The target is the core-binding (CB) domain of the tyrosine recombinase XerC from Staphylococcus aureus.

Target sequence: MNHIQDAFLNTLKVERNFSEHTLKSYQDDLIQFNQFLEQEHLELNTFEYRDARNYLSYLYSNHLKRTSVSRKISTLRTFYEYWM

Starting antibody Fv, numbered sequentially along each chain: VH: QVQLVQSGAEVKKPGASVKVSCKASGYTFTTNGMHWVRQAPGQGLEWMGYIRPYYGTTKYHQNFKDRVTMTRDTSISTAYMELSRLRSDDTAVYYCARYSGPTPDGSFFHYWGQGTTVTVSS VL: DIVMSQSPSSLSASVGDRVTITCKSSQSLYDYFFGGNNLAWYQQKPGKSPKLLIYWASNLQSGVPDRFSGSGSGTDFTLTISSLQPEDFATYYCQQDTDTVTFGQGTKLEIK

Structure prediction before any mutation:
Amino acid sequence: MNHIQDAFLNTLKVERNFSEHTLKSYQDDLIQFNQFLEQEHLELNTFEYRDARNYLSYLYSNHLKRTSVSRKISTLRTFYEYWM
Amino acid sequence: QVQLVQSGAEVKKPGASVKVSCKASGYTFTTNGMHWVRQAPGQGLEWMGYIRPYYGTTKYHQNFKDRVTMTRDTSISTAYMELSRLRSDDTAVYYCARYSGPTPDGSFFHYWGQGTTVTVSS
Amino acid sequence: DIVMSQSPSSLSASVGDRVTITCKSSQSLYDYFFGGNNLAWYQQKPGKSPKLLIYWASNLQSGVPDRFSGSGSGTDFTLTISSLQPEDFATYYCQQDTDTVTFGQGTKLEIK
């Protein structure tokens, strides 16, 4: 887990009082994203708009339900908003 | 310090080819897309395409797809753009630019090469 | 390609003036994945590479004077220089990066 991602999760815990169950869900989403980044030889700061479409395709090809994909995208959007 | 240093000016005749180099330093070359943008005299900026250095994956703008080839040599952190069957309206300054995702350091095209002037005349 | 239209094509202004340049895209630039507008502004001086001023429509790039600001969303965007300085003589470009990359045609700013 990248140190910026750890700081993000800690911010959710401390400032938004997210439950451990909810934080675990966000953490799992970030871990899955990191696996994709590693597979594609990308970093958090070199991820491009066009890579987002590839990640969506990756998630759908793994037979994830639409609600699971939507939640995972929401986690990543929240993370990038925090980082920016 | 991210730095992009391009090859020197070129004078070519119509029908020839030109290959412009862009040597990168100050970051891990293989993790960022390298884009090419040209600017004809007195004109605006025109995007030509990109290469992703790790696998060498490319995408070319439709206007150039038949004549442009983008390559790289990861051992020397250098990207190349080759434009073939040159004509007089290919006279322009050619830039390489490193793409970045959204970060506090910069996004889109924060880092550009100095430009390479290519003149095509008979 | 998404068409980027800048206005005006050129303008002249005096040191100290407030200057606005507009950019309109043929499609919305809102990026649902990143939660922002995929729009940048560049300054280019004669013989030099473009310099990034504003990214994500409103974020000031590090090292850029705070007299520069960006605003807008969707299809309509504005670059503002709050108090024009002599070194601001340049051409300004907007740029989108949703799939392909396109630039506005440029706005040439001349200082009286």
């Amino acid at each position: 887990m990248n140190h910026i991602q750890d700081a993000f999760l800690n911010t959710l815990k401390v400032e938004r009082n997210f439950s451990e169950h909810t934080l675990k869900s966000y953490q799992d989403d970030l871990i899955q994203f990191n696996q994709f980044l590693e597979q594609e030889h990308l970093e958090l700061n070199t991820f491009e708009y066009r890579d987002a479409r590839n990640y969506l395709s990756y998630l759908y090809s793994n037979h994830l339900k639409r609600t699971s994909v939507s939640r995972k995208i929401s986690t990543l959007r929240t993370f990038y908003e925090y980082w920016m | 310090q991210v730095q992009l240093v391009q090859s020197g000016a070129e004078v070519k005749k119509p029908g020839a080819s030109v290959k412009v180099s862009c040597k990168a330093s100050g970051y891990t070359f293989t993790t960022n897309g390298m884009h090419w943008v040209r600017q004809a005299p007195g004109q605006g900026l025109e995007w030509m395409g990109y290469i992703r250095p790790y696998y060498g994956t490319t995408k070319y703008h439709q206007n150039f797809k038949d004549r442009v080839t983008m390559t790289r040599d990861t051992s020397i952190s250098t990207a190349y753009m080759e434009l073939s069957r040159l004509r007089s309206d290919d006279t322009a300054v050619y830039y390489c630019a490193r793409y970045s995702g959204p970060t506090p350091d910069g996004s889109f095209f924060h880092y550009w090469g100095q430009g390479t002037t290519v003149t095509v005349s008979s | 390609d998404i068409v980027m239209s800048q206005s005006p094509s050129s303008l002249s202004a005096s040191v100290g003036d407030r200057v606005t340049i507009t950019c309109k895209s043929s499609q919305s630039l809102y990026d649902y994945f990143f939660g922002g507008n995929n729009l940048a502004w560049y300054q280019q001086k004669p013989g030099k590479s473009p310099k990034l001023l504003i990214y994500w429509a409103s974020n000031l790039q590090s090292g850029v004077p705070d007299r520069f600001s960006g605003s807008g969303s969707g299809t309509d965007f504005t670059l503002t220089i709050s108090s024009l300085q002599p070194e601001d003589f340049a051409t300004y470009y907007c740029q989108q990066d949703t799939d392909t990359v396109t630039f506005g045609q440029g706005t040439k700013l001349e200082i009286k």

Every structure and outcome here comes from computational prediction, not from an assay.

## Candidate 1

For light N38S, predicted binding to the target is steady. In CDR-L1, light Asn38 only grazes target Tyr49, whereas the shorter serine hydrogen-bonds to it. The pose also shifts, and heavy Thr31 and Asn32 lose their hold on target Thr46, which may cancel the gain. The starting sequence remains the working design.

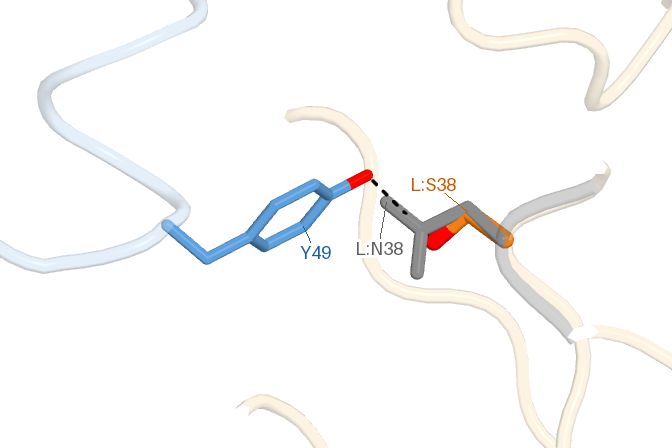
Light N38S beside target Tyr49, with the old binder laid onto the new pose, the old side chain gray, the new one orange and the target blue. The close-ups each come from a single predicted structure, whose polar contacts are dashed; the text counts only contacts that most of the models share.

## Candidate 2

The heavy Y99L variant's predicted grip on the target is slightly tighter than before. In CDR-H3, heavy Tyr99 packs against target Glu48, which leucine scarcely reaches. The benefit may come from the accompanying shift in pose: the heavy Gly33 backbone now hydrogen-bonds to target Glu48, and heavy Tyr54 rests against target Glu43 and Thr46. This becomes the working design.

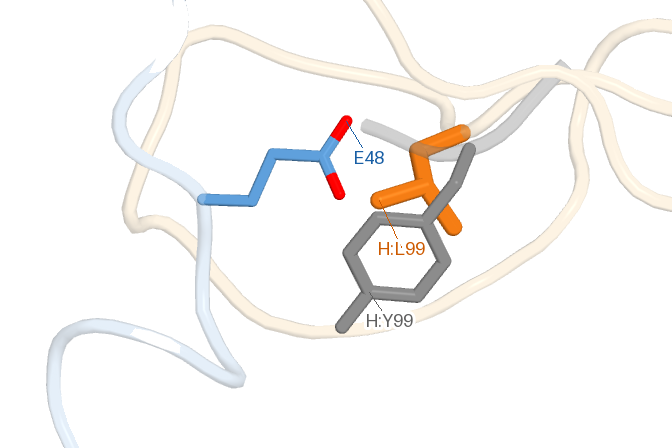
Heavy Y99L near target Glu48, with the old binder laid onto the new pose.

## Candidate 3

Heavy N32H/Y54N is predicted to impair binding to the target. In CDR-H1, histidine loses the faint contact heavy Asn32 has with target Glu48. In CDR-H2, asparagine merely brushes target Glu43 and Thr46, where heavy Tyr54 packs. Losing the ring's broad surface is a plausible cause, but the two substitutions cannot be judged separately. Neither is kept.

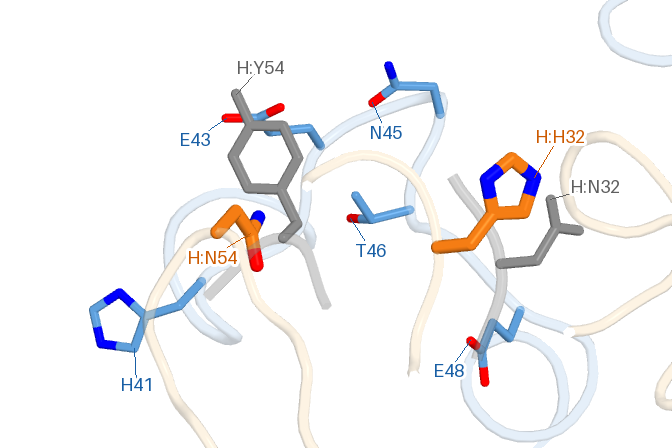
Heavy N32H/Y54N with target His41, Glu43, Asn45, Thr46 and Glu48.

## Candidate 4

According to the structural model, heavy P104I with light D97F greatly decreases binding to the target. In the working design, heavy Pro104 in CDR-H3 lies against target Phe47, Glu48 and Tyr80, while light Asp97 in CDR-L3 forms a salt bridge with target Arg50. The variant cannot be placed reliably, so its contacts are unknown. Losing proline's rigidity, aspartate's charge or both could be responsible, and the pair is dropped.

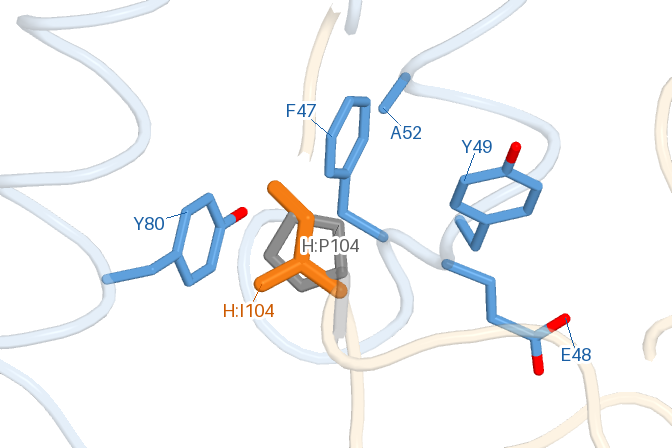
Heavy P104I with target Phe47, Glu48, Tyr49, Ala52 and Tyr80.

## Candidate 5

In this model, light D99Y appears to leave the binder no better or worse at binding the target. Light Asp99 in CDR-L3 makes a backbone hydrogen bond to target Arg50, while tyrosine only skims target Arg50, Arg53 and Asn54. A new backbone bond between heavy Pro102 and target Tyr49 may compensate. The working design is unchanged.

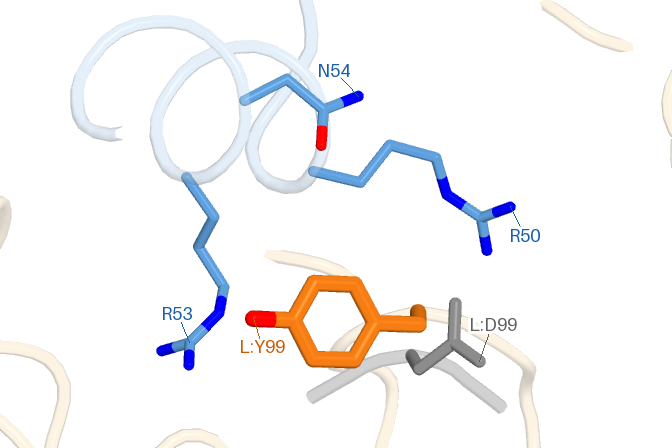
Light D99Y beside target Arg50, Arg53 and Asn54.

## Candidate 6

For heavy Y55N/S107I, predicted binding to the target is lower. Heavy Tyr55 in CDR-H2 packs against target His41 and hydrogen-bonds to target Glu43, and the shorter asparagine keeps neither contact. Heavy position 107 in CDR-H3 meets target Tyr49 as either serine or isoleucine. This suggests the lost tyrosine matters more, although the pose also moves and heavy Arg52 loses its salt bridge with target Glu48. Both substitutions are discarded.

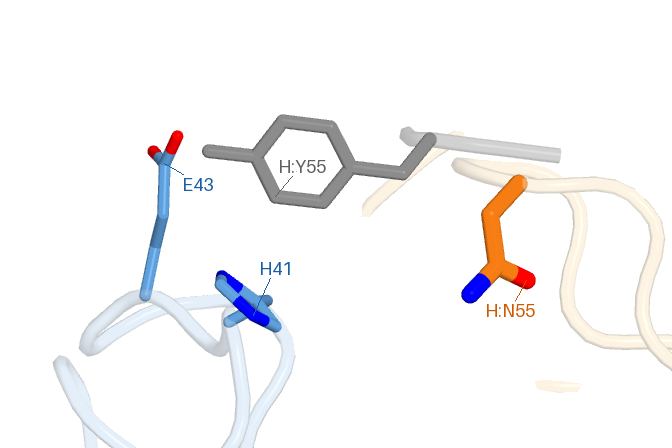
Heavy Y55N with target His41 and Glu43.

## Candidate 7

The heavy T31S/L99Y variant's modelled grip is no tighter or looser than before. Heavy position 31 in CDR-H1 lightly touches target Asn45 and Thr46 with or without threonine's methyl group. The restored heavy Tyr99 packs against target Glu48 again, but the pose shifts and heavy Gly33 loses its bond to that residue, perhaps an even trade. The working design keeps heavy Thr31 and Leu99.

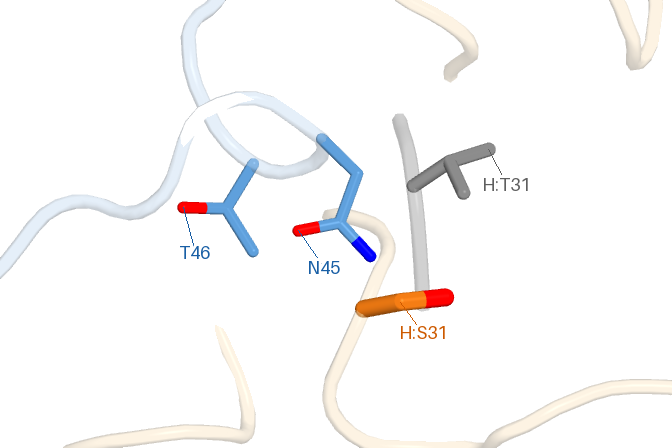
Heavy T31S beside target Asn45 and Thr46.

## Candidate 8

Light Y32E/D99W appears to have little effect on predicted binding. In CDR-L1, light Tyr32 grazes target Leu56 and Arg77, whereas glutamate packs against target Leu56 and hydrogen-bonds to target Tyr60. Tryptophan at light position 99, like tyrosine earlier, gives up the backbone bond to target Arg50 for glancing contacts. Gain and loss may balance, and neither substitution is retained.

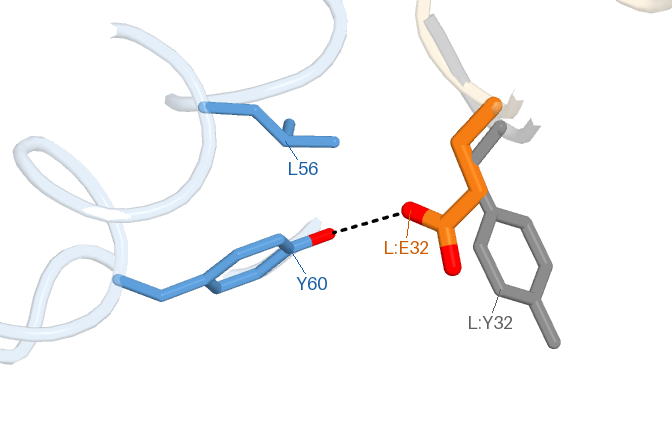
Light Y32E with target Leu56 and Tyr60.

## Candidate 9

According to the structural model, heavy P102I/T103I leaves binding essentially unaffected. In CDR-H3, heavy Ile102 rests on target Met84 as proline does. Heavy Ile103 keeps threonine's packing against target Phe47 and Glu48 and adds target Tyr80, but has no hydroxyl to bond with the target Phe47 backbone. Extra nonpolar contact seems only to offset that loss, and the working design stands.

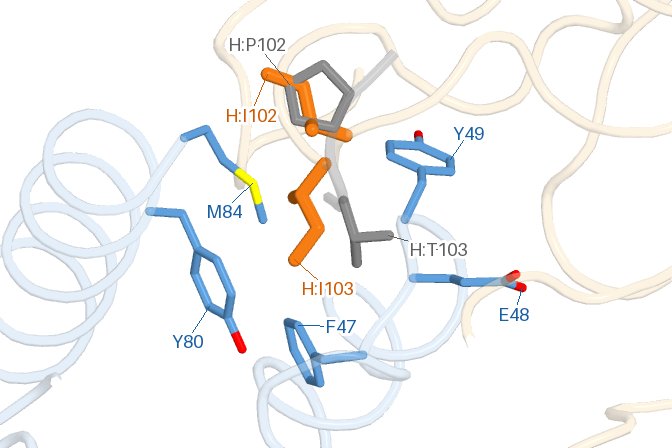
Heavy P102I/T103I with target Phe47, Glu48, Tyr49, Tyr80 and Met84.

## Candidate 10

In this model, heavy T103S appears to leave the binder about as good at binding the target. Serine still packs against target Phe47 and Glu48, but loses the hydrogen bond to the target Phe47 backbone despite having a hydroxyl. That bond seems dispensable, or new bonds from heavy Tyr55 to target His41 and Thr46 make up for it. The working design does not change.

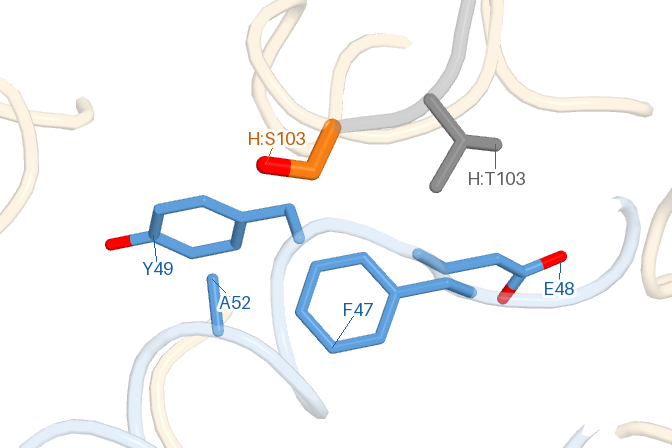
Heavy T103S with target Phe47, Glu48, Tyr49 and Ala52.

## Candidate 11

For light W56Y/D97H, predicted binding to the target is far lower. Beforehand, light Trp56 in CDR-L2 packs against target Tyr49, and light Asp97 pairs with target Arg50. Afterward, the model finds no trustworthy arrangement of the complex. As in candidate 4, the aspartate is gone, which suggests its charge matters, though each case includes a second substitution. The pair is rejected.

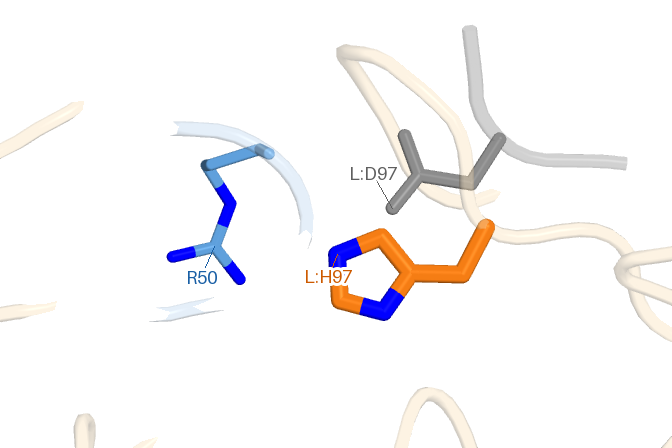
Light D97H beside target Arg50.

## Candidate 12

The heavy L99Y/T103S variant's predicted grip is tighter than before. Heavy Tyr99 packs against target Glu48 and Tyr49, where leucine makes little contact, and heavy position 103 moves from target Phe47 and Glu48 to target Trp83. The shifted pose also returns heavy Thr31 and Asn32 to target Thr46.

This becomes the working design, differing from the start only by heavy T103S. Since that substitution is neutral alongside heavy Leu99, its value appears to depend on having tyrosine there.

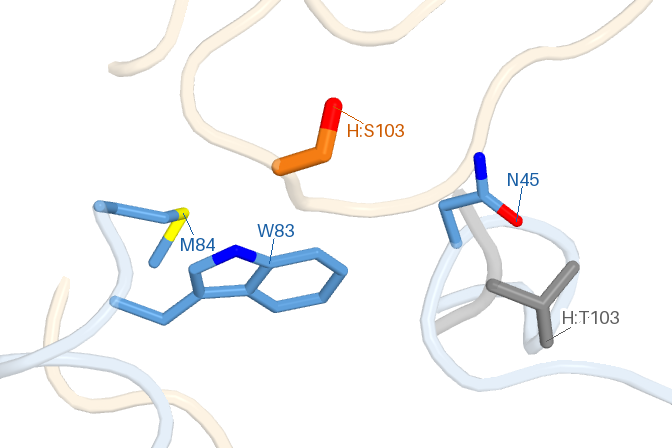
Heavy T103S with target Asn45, Trp83 and Met84, the old binder laid onto the new pose.

## Candidate 13

Heavy G101N is predicted to impair binding to the target. Heavy Gly101 in CDR-H3 forms a backbone-to-backbone hydrogen bond with target Asn45, while asparagine makes no lasting contact. The pose shifts, and heavy Thr31 and Asn32 again lose their hold on target Thr46. Having no side chain, glycine probably permits a close approach or loop shape that asparagine disfavors. The glycine stays.

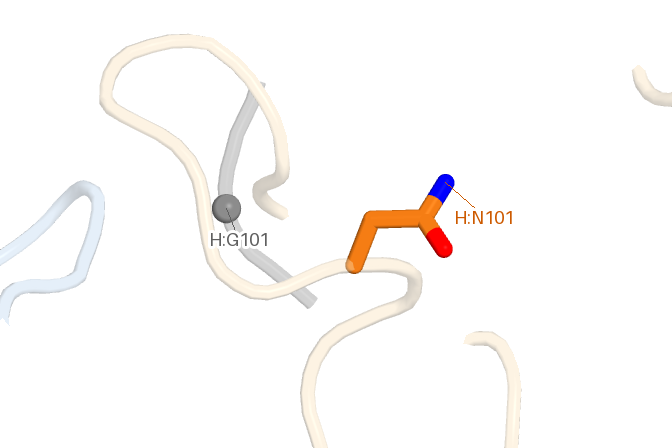
Heavy G101N, with the old binder laid onto the new pose and no target residue near enough to draw.

## Candidate 14

According to the structural model, heavy Y55H with light Y30D increases binding to the target. Light Tyr30 in CDR-L1 has no stable contact, but aspartate forms a salt bridge with target Arg77, and neighboring light Asp31 gains a backbone bond to the same arginine. Heavy His55 retains only faint contact where tyrosine hydrogen-bonds to target Gln39 and His41. The new charge pair is the likelier explanation, though neither substitution is tested alone. Both enter the working design.

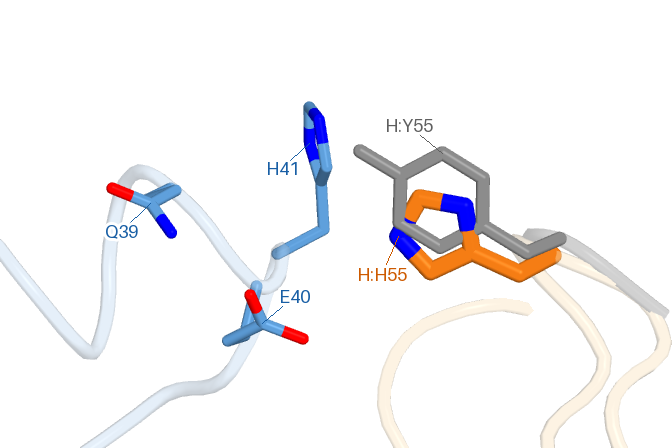
Heavy Y55H beside target Gln39, Glu40 and His41.

## Candidate 15

In this model, heavy H55F with light D97N probably leaves the binder worse at binding the target. Phenylalanine packs against target Glu40 and His41, which histidine only brushes. Light Asn97, similar to aspartate in shape but uncharged, reduces the salt bridge with target Arg50 to a hydrogen bond. The bridge from light Asp30 to target Arg77 also disappears. These losses may outweigh the added packing, and the pair is not kept.

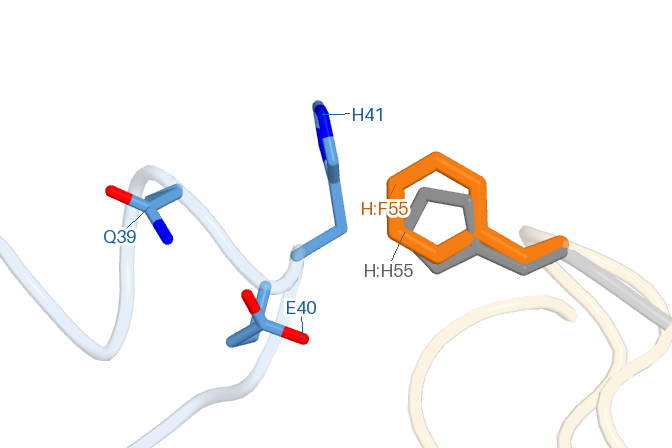
Heavy H55F beside target Gln39, Glu40 and His41.

## Candidate 16

For light G35R/D99E, predicted binding is probably lower. In CDR-L1, arginine forms a salt bridge with target Glu81, which light Gly35 hardly touches. However, light Asp99 pairs with target Arg53 in the working design, and the longer glutamate loses that bridge despite carrying the same charge. Light Asp30 also loses its bridge to target Arg77. Where a charge sits seems to matter as well as its sign. Neither substitution is carried forward.

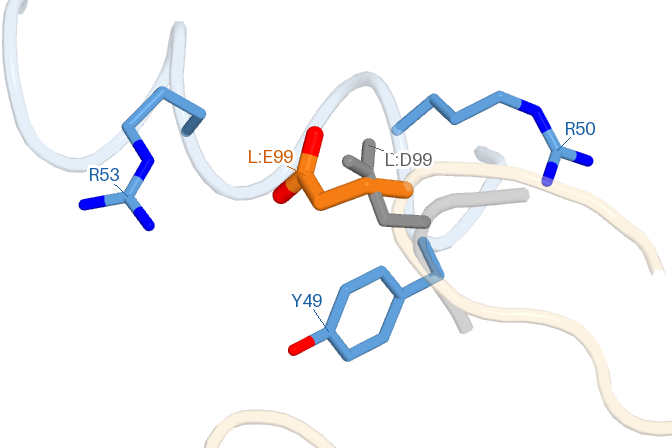
Light D99E with target Tyr49, Arg50 and Arg53.

## Candidate 17

The light V101T variant's predicted grip on the target is tighter than before. Light Val101 in CDR-L3 only grazes target Arg50. Threonine has nearly the same shape, but replaces a methyl group with a hydroxyl and hydrogen-bonds to that arginine. The bond likely explains the gain, even though light Asp97 now sits near the like-charged target Glu48. The substitution joins the working design.

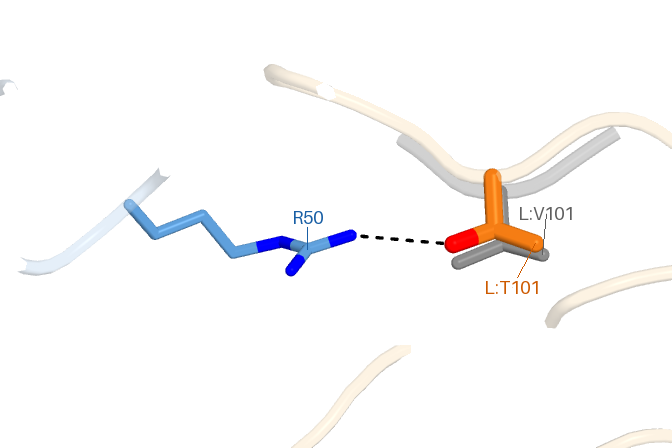
Light V101T beside target Arg50.

## The resulting design

Candidate 17 is the best design overall, with predicted binding far better than the start. It carries heavy Y55H/T103S and light Y30D/V101T, with heavy position 99 back at its original tyrosine.

Final sequence: VH: QVQLVQSGAEVKKPGASVKVSCKASGYTFTTNGMHWVRQAPGQGLEWMGYIRPYHGTTKYHQNFKDRVTMTRDTSISTAYMELSRLRSDDTAVYYCARYSGPSPDGSFFHYWGQGTTVTVSS VL: DIVMSQSPSSLSASVGDRVTITCKSSQSLDDYFFGGNNLAWYQQKPGKSPKLLIYWASNLQSGVPDRFSGSGSGTDFTLTISSLQPEDFATYYCQQDTDTTTFGQGTKLEIK

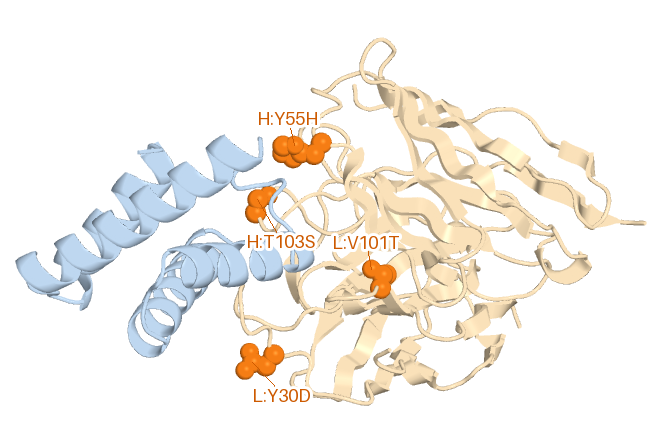
The whole final complex, with the target pale blue, the binder pale orange and side chains that differ from the start as orange spheres.

## What this target wants

The predictions favor short acidic or polar light-chain residues facing the target's arginines. Light Asp30 pairs with target Arg77, light Asp99 with target Arg53, and light Asp97 and Thr101 share target Arg50. Aromatic residues supply packing alongside them: light Phe33 and Phe34 around target Tyr49, and light Trp56 against target Met84.

On the heavy chain, the model favors Tyr99 against target Glu48 together with a small Ser103 against target Trp83. Heavy Gly101 bonds to the target Asn45 backbone, while heavy Pro102 and Pro104 cover target Tyr80, Trp83 and Met84. Heavy Tyr54 holds target His41, and heavy Thr31 and Asn32 meet target Thr46.

The predictions argue against replacing heavy Gly101 with asparagine. Less directly, because the evidence comes from paired substitutions, they disfavor removing the charge of light Asp97, replacing heavy Pro104, or trading the rings at heavy positions 54 and 55 for asparagine. Extra bulk at light position 99 or heavy positions 102 and 103 brings no predicted gain, and a new contact seems worth little when it costs an existing salt bridge to one of the target's arginines.